How can a small helical protein grip a surface that mixes aromatic rings, charged side chains and loops with exposed backbone? Rings favor nonpolar cover, while charges and backbone groups need polar partners to replace the water they lose. That is the problem posed by this site on the probable endolytic peptidoglycan transglycosylase RlpA from Candidatus Nomurabacteria. Every structure and binding effect described here is computed, not measured.

The target sequence: MLKPSGLKKGVGYVGELTKAKLNKILDGLLGNKKLKTTQTLNGKASYYASSLQNNRTASGERYDGQKYTAAHKTLPFGTKVRVVNTNNNRSVVLKINDRGPFVKNRLIDISRIAARDIGLLSAGVANVKVYVLK

The starting minibinder, 75 residues long: QNRYAHFSPRLQEIIRIQRENPNGTLRAVPGVWELPTSELERILRELEAEPEDELTDFLKHLRDLIRNILRRRRQ

Structure prediction before any mutation:
């Protein structure tokens, strides 16, 4: 069991590293929270098959299931979106770096790590609300 | 009716693969980044000759992807 004040406990300077790591995480989250919603979309989400690892996306970046990325038919590459699973209210912020999905009634496909974070892995498909951030 | 019968065999194959994927999830179009420039140019001419309202969302994506690849290869 880890305590937040491990600086005094000889868990010690893991505490200093943990503080720096936590600040990086908070800077990322706060940076994303400075972004304002410009559009809201509703639809179904799924996630990339693991067989797509390292395939080039439409942006030219390679898909990596451990990065927070998504595919959308028209949003510009680099666009940040918050995706909320409406069944459990979990959310994640993603960067658009790919095109698709091109399946009827599918709004967005998200990376595997994003799907894990919002509880999508077991269902495969979920209703989501997508907040487009600028 | 095959609305794509006038397309080249390679373009028809790309369309077929996309439609027959059970997930419909060729989010990246595998292999297109590796096609020779001359083949990409040929496919692009076919897509650009098609009226805009006859292009599916996938074909519009494929056209934009090929334009991006060719632009990068000129750099």
């Amino acid at each position: 069991m880890l305590k937040p004040s491990g600086l005094k406990k000889g868990v010690g300077y893991v505490g200093e590293l943990t503080k720096a790591k936590l600040n990086k995480i908070l800077d990322g989250l706060l940076g994303n929270k400075k972004l304002k919603t410009t559009q809201t979309l509703n639809g179904k989400a799924s996630y990339y098959a693991s067989s797509l690892q390292n395939n080039r996306t439409a942006s030219g970046e390679r898909y990596d299931g451990q990065k927070y990325t998504a595919a959308h038919k028209t949003l510009p590459f680099g666009t940040k979106v918050r995706v909320v699973n409406t069944n459990n209210n979990r959310s994640v912020v993603l960067k658009i770096n790919d095109r698709g999905p091109f399946v009827k009634n599918r709004l967005i496909d998200i990376s595997r790590i994003a799907a894990r974070d919002i509880g999508l892995l077991s269902a495969g498909v979920a209703n989501v609300k997508v907040y487009v951030l600028k | 009716q095959n609305r794509y019968a006038h397309f080249s065999p390679r373009l028809q194959e790309i369309i077929r693969i996309q439609r027959e994927n059970p997930n419909g999830t060729l989010r990246a179009v595998p292999g297109v980044w590796e096609l020779p420039t001359s083949e990409l140019e040929r496919i692009l001419r076919e897509l650009e000759a098609e009226p805009e309202d006859e292009l599916t969302d996938f074909l519009k994506h494929l056209r934009d992807l090929i334009r991006n690849i060719l632009r990068r290869r000129r750099q």

Each mutant is made from the current lead, initially this starting design, and compared with it. Substitutions are always in the binder, and the residues they touch belong to the target.

## Position 33

Trp33, in helix 2, lies against target Arg56 and Gly60 and hydrogen-bonds to the Thr57 backbone. What does changing tryptophan 33 to tyrosine do?

The mutant is a poorer predicted binder, with no reliable placement on the target. Tyrosine probably cannot reproduce both the broad face of the indole and the position of its hydrogen-bond donor.

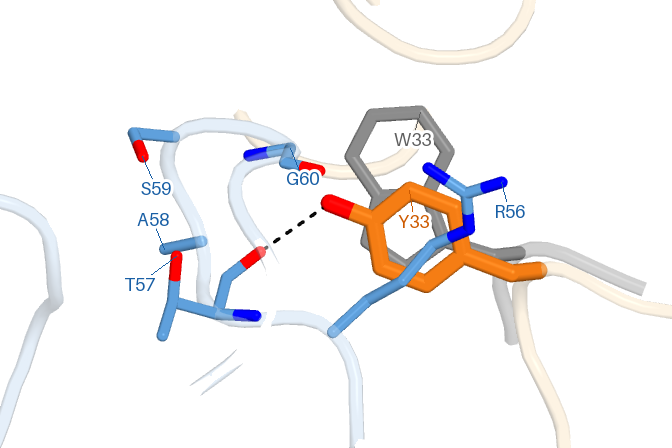
Tryptophan 33 to tyrosine near target Arg56, Thr57 and Gly60, with the old side chain gray, the new one orange and target residues blue. Each close-up shows one of several predicted models, with close polar atoms joined by dashes; the discussion ignores those that don't recur across predictions.

## Position 18

Gln18, in helix 1, hydrogen-bonds to the backbone of target Phe102. How does glutamine 18 to alanine fare?

Predicted binding is weaker, and the binder's position becomes uncertain. A methyl group cannot make that bond, which likely helps anchor this loop of the target.

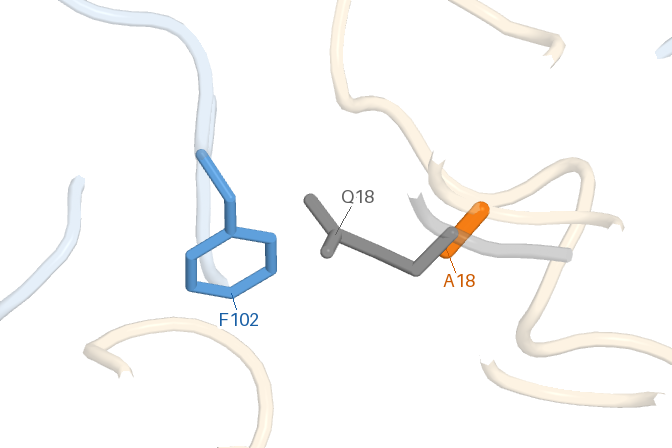
Glutamine 18 to alanine beside target Phe102.

## Positions 28 and 65

Ala28, in helix 2, grazes target Arg56, Thr57 and Asp98, while Leu65, in helix 4, rests on Ala58. What follows from alanine 28 to leucine with leucine 65 to phenylalanine?

The pair underperforms in silico and yields no trustworthy complex. Both side chains grow, so crowding is plausible, but either could be responsible.

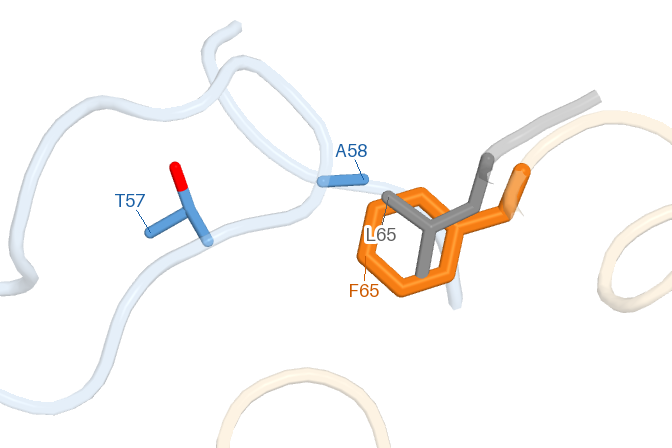
Leucine 65 to phenylalanine near target Thr57 and Ala58.

## Positions 26 and 68

Leu26, in helix 2, brushes target Phe102, and Asn68, in helix 4, just reaches Ala58 and Ser59. What is the effect of leucine 26 to valine plus asparagine 68 to glutamine?

Predicted binding weakens, and the docking is unresolved. Such light contacts explain little, though valine's branching near the backbone may suit a helix less well than leucine.

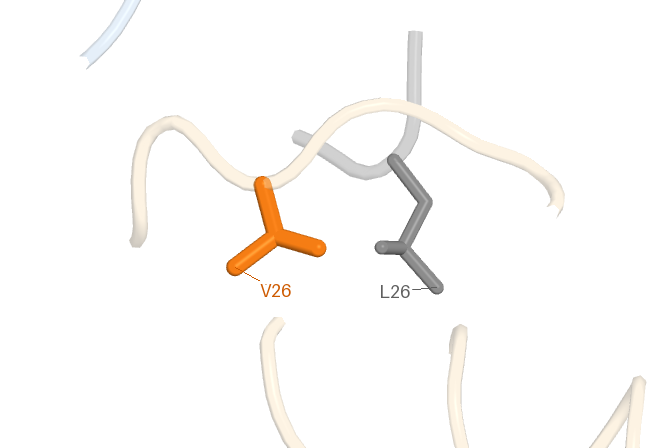
Leucine 26 to valine, overlaid on the lead's pose, with no target residue close enough to draw.

## Position 24

Gly24, in helix 2, sits at the fringe of target Phe102 and Val103. How does the design respond to glycine 24 to methionine?

It becomes a poorer predicted binder without a dependable orientation. There may be no room for a long side chain, or the start of this helix may need glycine's backbone freedom.

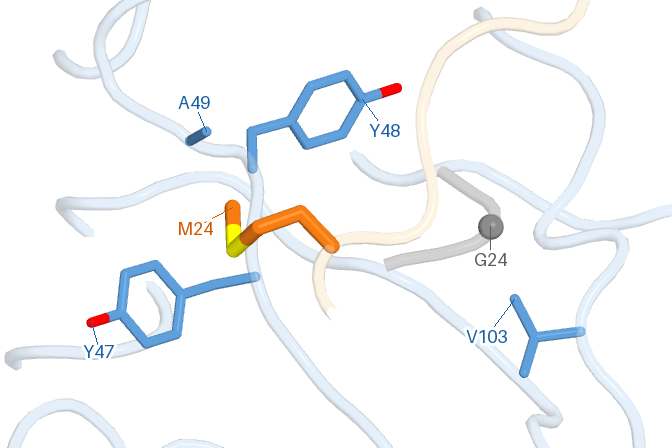
Glycine 24 to methionine, overlaid on the lead's pose, near target Tyr47, Tyr48, Ala49 and Val103.

## Positions 27 and 33

Arg27, in helix 2, forms a salt bridge with target Asp109, leans on Tyr48 and hydrogen-bonds to the Tyr47 backbone. Trp33 meets Arg56, Thr57 and Gly60. What about arginine 27 to tyrosine with tryptophan 33 to tyrosine?

This mutant underperforms in silico and cannot be placed with confidence. Tyrosine cannot form the salt bridge, but the substitution at 33 is unfavorable by itself, so the cost at 27 is unknown.

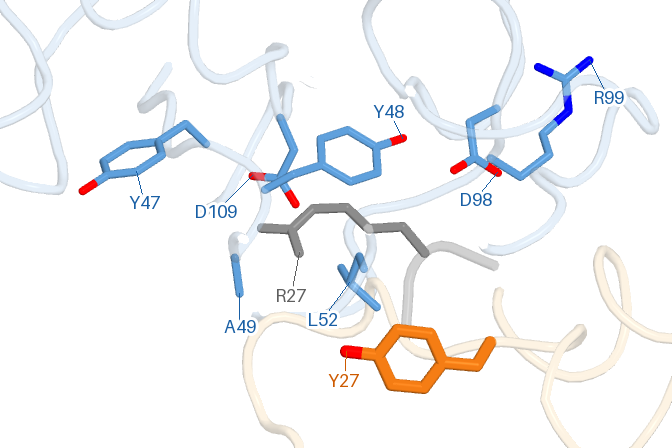
Arginine 27 to tyrosine, overlaid on the lead's pose, near target Tyr47, Tyr48 and Asp109.

## Position 61

His61, in helix 4, nestles against target Arg99 and Phe102. Where does histidine 61 to phenylalanine leave the design?

Predicted binding is about the same, so the lead stays. Phe61 keeps both contacts and also reaches Ala58. A flat ring seems to matter more here than histidine's polar nitrogens.

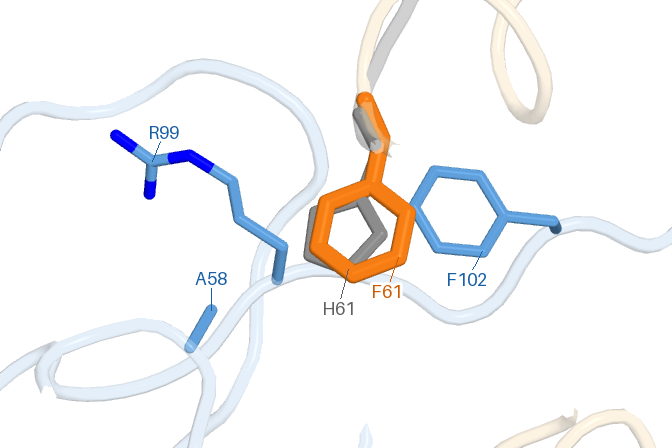
Histidine 61 to phenylalanine among target Ala58, Arg99 and Phe102.

## Positions 57 and 72

In helix 4, Asp57 adjoins target Lys73 and Phe102, and Arg72 hydrogen-bonds to the Ser59 backbone. What comes of aspartate 57 to arginine together with arginine 72 to tyrosine?

Predicted binding is far weaker, and no convincing arrangement emerges. A positive charge beside Lys73 may be repelled, and tyrosine may miss the backbone bond; the two effects cannot be separated.

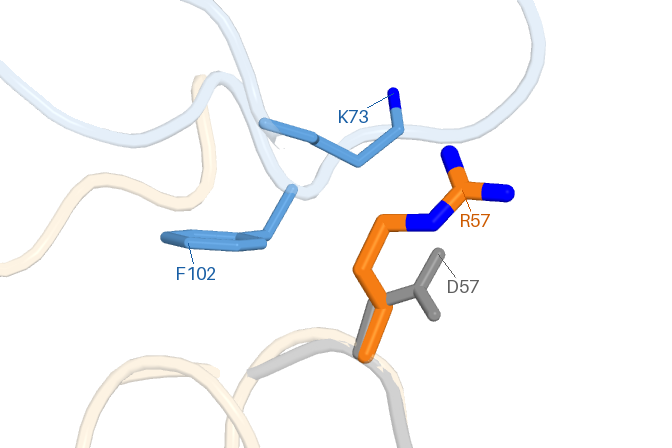
Aspartate 57 to arginine, overlaid on the lead's pose, near target Lys73 and Phe102.

## Positions 58 and 65

Phe58, in helix 4, presses against target Phe102, and Leu65 covers Ala58. How do phenylalanine 58 to glutamine and leucine 65 to phenylalanine perform together?

They make a much poorer predicted binder of uncertain placement. Trading an aromatic partner of Phe102 for a polar amide is a likely cost, although Phe65 appears in an earlier unfavorable pair and may contribute.

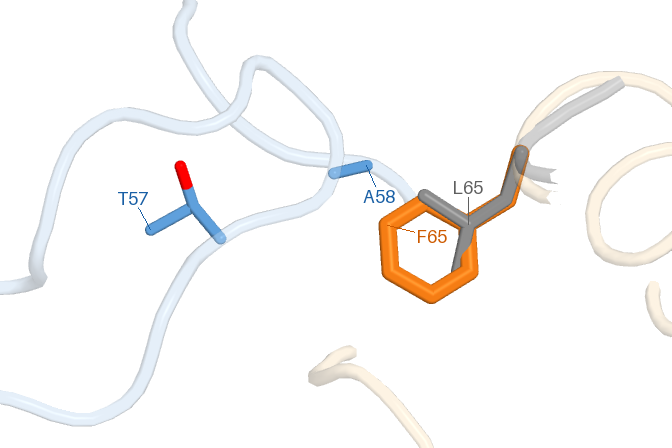
Leucine 65 to phenylalanine, overlaid on the lead's pose, near target Thr57 and Ala58.

## Positions 28 and 57

Ala28 skims target Arg56, Thr57 and Asp98, while Asp57 borders Lys73 and Phe102. What results from alanine 28 to glutamate plus aspartate 57 to threonine?

The mutant underperforms in silico, with its binding geometry in doubt. Like leucine, glutamate may be too large at 28, and threonine removes a negative charge near Lys73. Neither is tested alone.

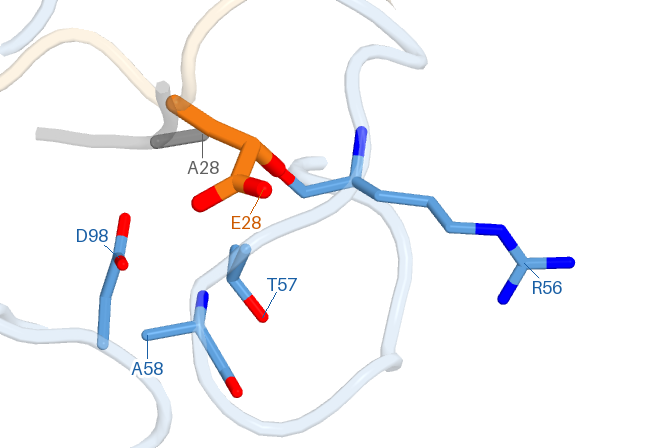
Alanine 28 to glutamate near target Arg56, Thr57 and Asp98.

## Positions 26 and 30

In helix 2, Leu26 makes glancing contact with target Phe102, as Pro30 does with Asn55. What happens with leucine 26 to methionine and proline 30 to arginine?

Predicted binding is far stronger, and this mutant becomes the current lead. The binder shifts, settling Met26 against target Tyr48, Leu52, Asn55, Thr57 and Tyr63, while Arg30 only grazes Leu52 and Asn55. Binder Asn23 now touches Tyr48 and hydrogen-bonds to the backbones of Tyr47 and Ala49. In exchange, Arg27 leaves Tyr48, Asp57 leaves Lys73 and Leu65 leaves Ala58.

Flexible methionine may mold itself to this partly nonpolar patch, and removing proline may relax the helix. The credit belongs to the pair.

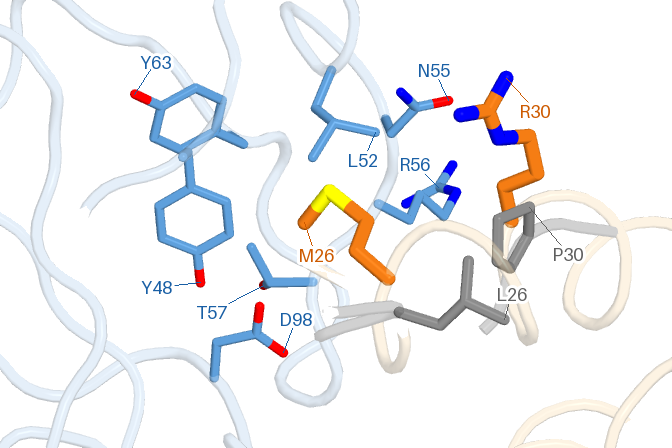
Leucine 26 to methionine and proline 30 to arginine near target Tyr48, Leu52, Asn55, Thr57 and Tyr63.

## Positions 57 and 58

In the new lead, Asp57 and Phe58 both contact target Phe102. How does aspartate 57 to asparagine with phenylalanine 58 to proline compare?

It is a far poorer predicted binder, and its docking is unreliable. Proline removes an aromatic ring and probably distorts helix 4, though the lost charge at 57 may also count.

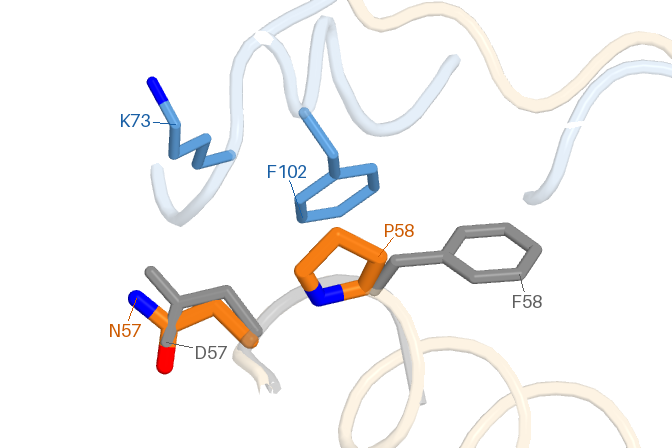
Aspartate 57 to asparagine and phenylalanine 58 to proline, overlaid on the lead's pose, near target Lys73 and Phe102.

## Position 25

Thr25, in helix 2, rests against target Phe102. What does threonine 25 to glutamate bring?

Predicted binding is much weaker. Glu25 touches Pro101 and Phe102 and hydrogen-bonds to the Phe102 backbone, and binder Leu65 regains Ala58. However, the new carboxylate sits near target Asp109, and binder Gln18 loses its bond to Phe102. Charge repulsion and that lost anchor likely outweigh the added contacts.

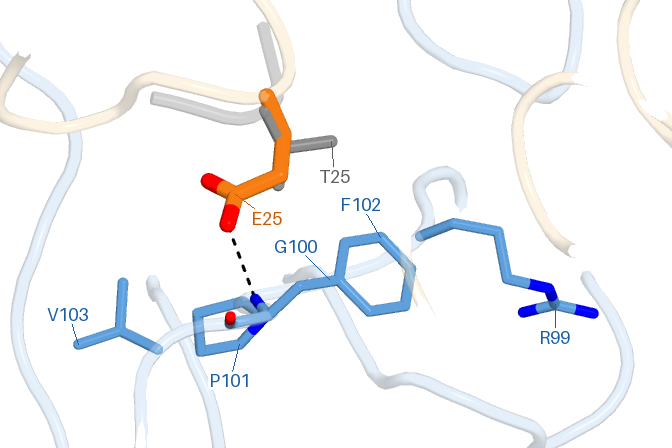
Threonine 25 to glutamate near target Pro101 and Phe102.

## Positions 27 and 57

Arg27 now only skirts target Ala49, Ser51 and Leu52, while Asp57 touches Phe102. What is the result of arginine 27 to glutamine with aspartate 57 to tyrosine?

The mutant underperforms by a wide margin in silico. Gln27 has no lasting target contact, Tyr57 meets Thr74 and Phe102, and Leu65 returns to Ala58. Meanwhile, binder Asn23 loses its hold on Tyr48 and the Tyr47 backbone. That loss may explain the drop, but which substitution causes it is unclear.

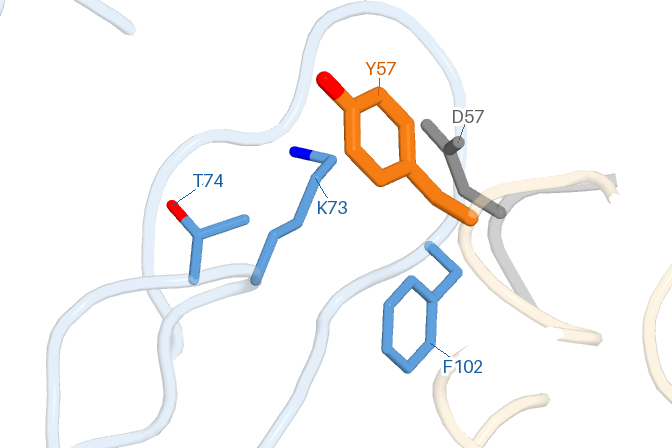
Aspartate 57 to tyrosine near target Lys73, Thr74 and Phe102.

## Position 29

Val29, in helix 2, makes no persistent contact with the target. What does valine 29 to serine do?

The mutant is a better predicted binder and becomes the current lead. Ser29 has no persistent contact either, but binder Met26 gains one with target Arg56. The effect seems indirect: a smaller, polar side chain may let the helix settle more favorably.

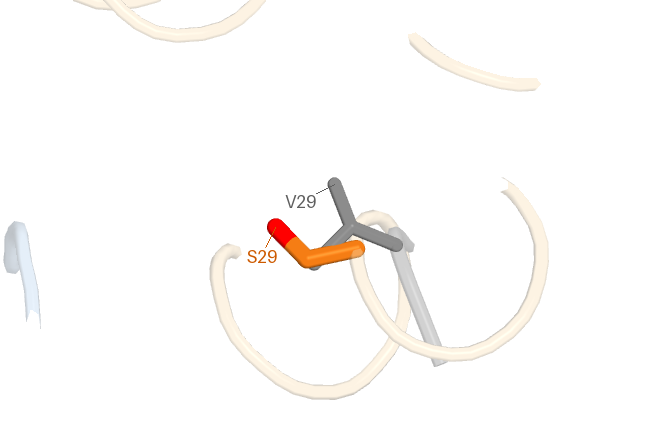
Valine 29 to serine, with no target residue close enough to draw.

## Positions 23 and 68

Asn23, in a loop, hydrogen-bonds to the backbones of target Tyr47 and Ala49 and touches Tyr48 and Leu52. Asn68 brushes Ala58. How do asparagine 23 to phenylalanine and asparagine 68 to valine fare?

Predicted binding is far weaker, with no credible placement. Phenylalanine's side chain cannot replace the amide's hydrogen bonds, making position 23 the likelier cause, though Val68 is not tested separately.

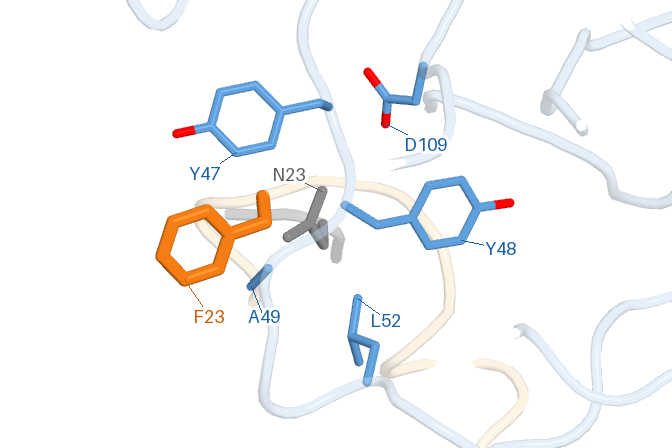
Asparagine 23 to phenylalanine, overlaid on the lead's pose, near target Tyr47, Tyr48, Ala49 and Leu52.

## Positions 18 and 72

Gln18 hydrogen-bonds to the backbone of target Phe102. Arg72 does the same with Ser59, while lying near the like-charged Arg56. What follows from glutamine 18 to methionine with arginine 72 to lysine?

This is a poorer predicted binder. Met18 touches Phe102 without the hydrogen bond, Lys72 loses steady contact, and binder Met26 trades Arg56 for Tyr63. Losing the backbone bonds is the likely cost, consistent with the alanine result at 18.

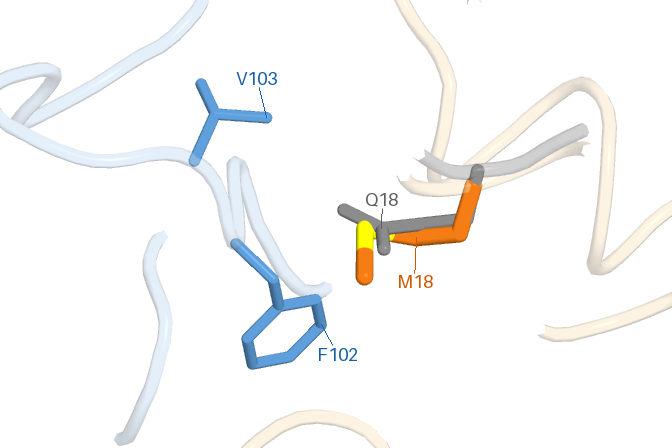
Glutamine 18 to methionine beside target Phe102 and Val103.

## The design and its lessons

The best design carries leucine 26 to methionine, proline 30 to arginine and valine 29 to serine. It far outperforms the start in silico, and its interface is predicted with confidence.

Its sequence: QNRYAHFSPRLQEIIRIQRENPNGTMRASRGVWELPTSELERILRELEAEPEDELTDFLKHLRDLIRNILRRRRQ

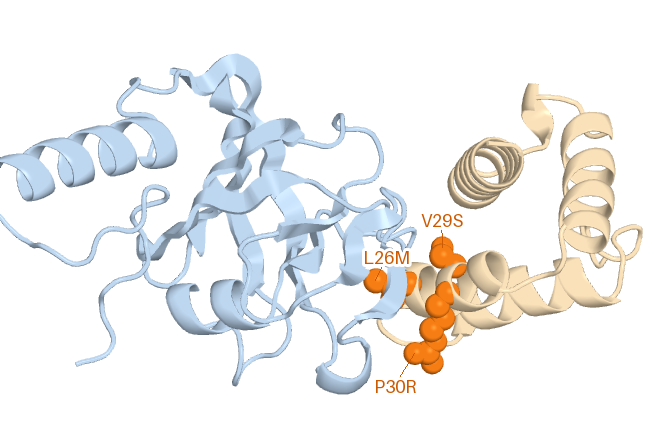
The final complex, with the target pale blue, the binder pale orange and side chains that differ from the start as orange spheres.

The predictions favor a binder that combines nonpolar cover with hydrogen bonds to the target's backbone. Binder Met26 supplies a long, flexible side chain across target Tyr48, Leu52 and Asn55 to Thr57, with Arg27 and Arg30 alongside and a small serine at 29. Trp33 offers a broad ring to Arg56 and Gly60, and Leu65 covers Ala58. Target Phe102 is surrounded by Thr25, Asp57, Phe58 and a ring at 61, where histidine and phenylalanine serve about equally. The polar anchors are the amides of Gln18 and Asn23 and the guanidinium of Arg72, which reach the target backbone at Phe102, at Tyr47 and Ala49, and at Ser59, respectively.

The predictions disfavor methionine at 24, tyrosine at 33, removal of the amide at 18, and a negative charge at 25 near target Asp109. On the less certain evidence of paired substitutions, they also argue against added bulk at 28 or 65 and against replacing Asn23, Asp57, Phe58 or Arg72. Extra contacts do not appear to pay when they come at the cost of a backbone anchor.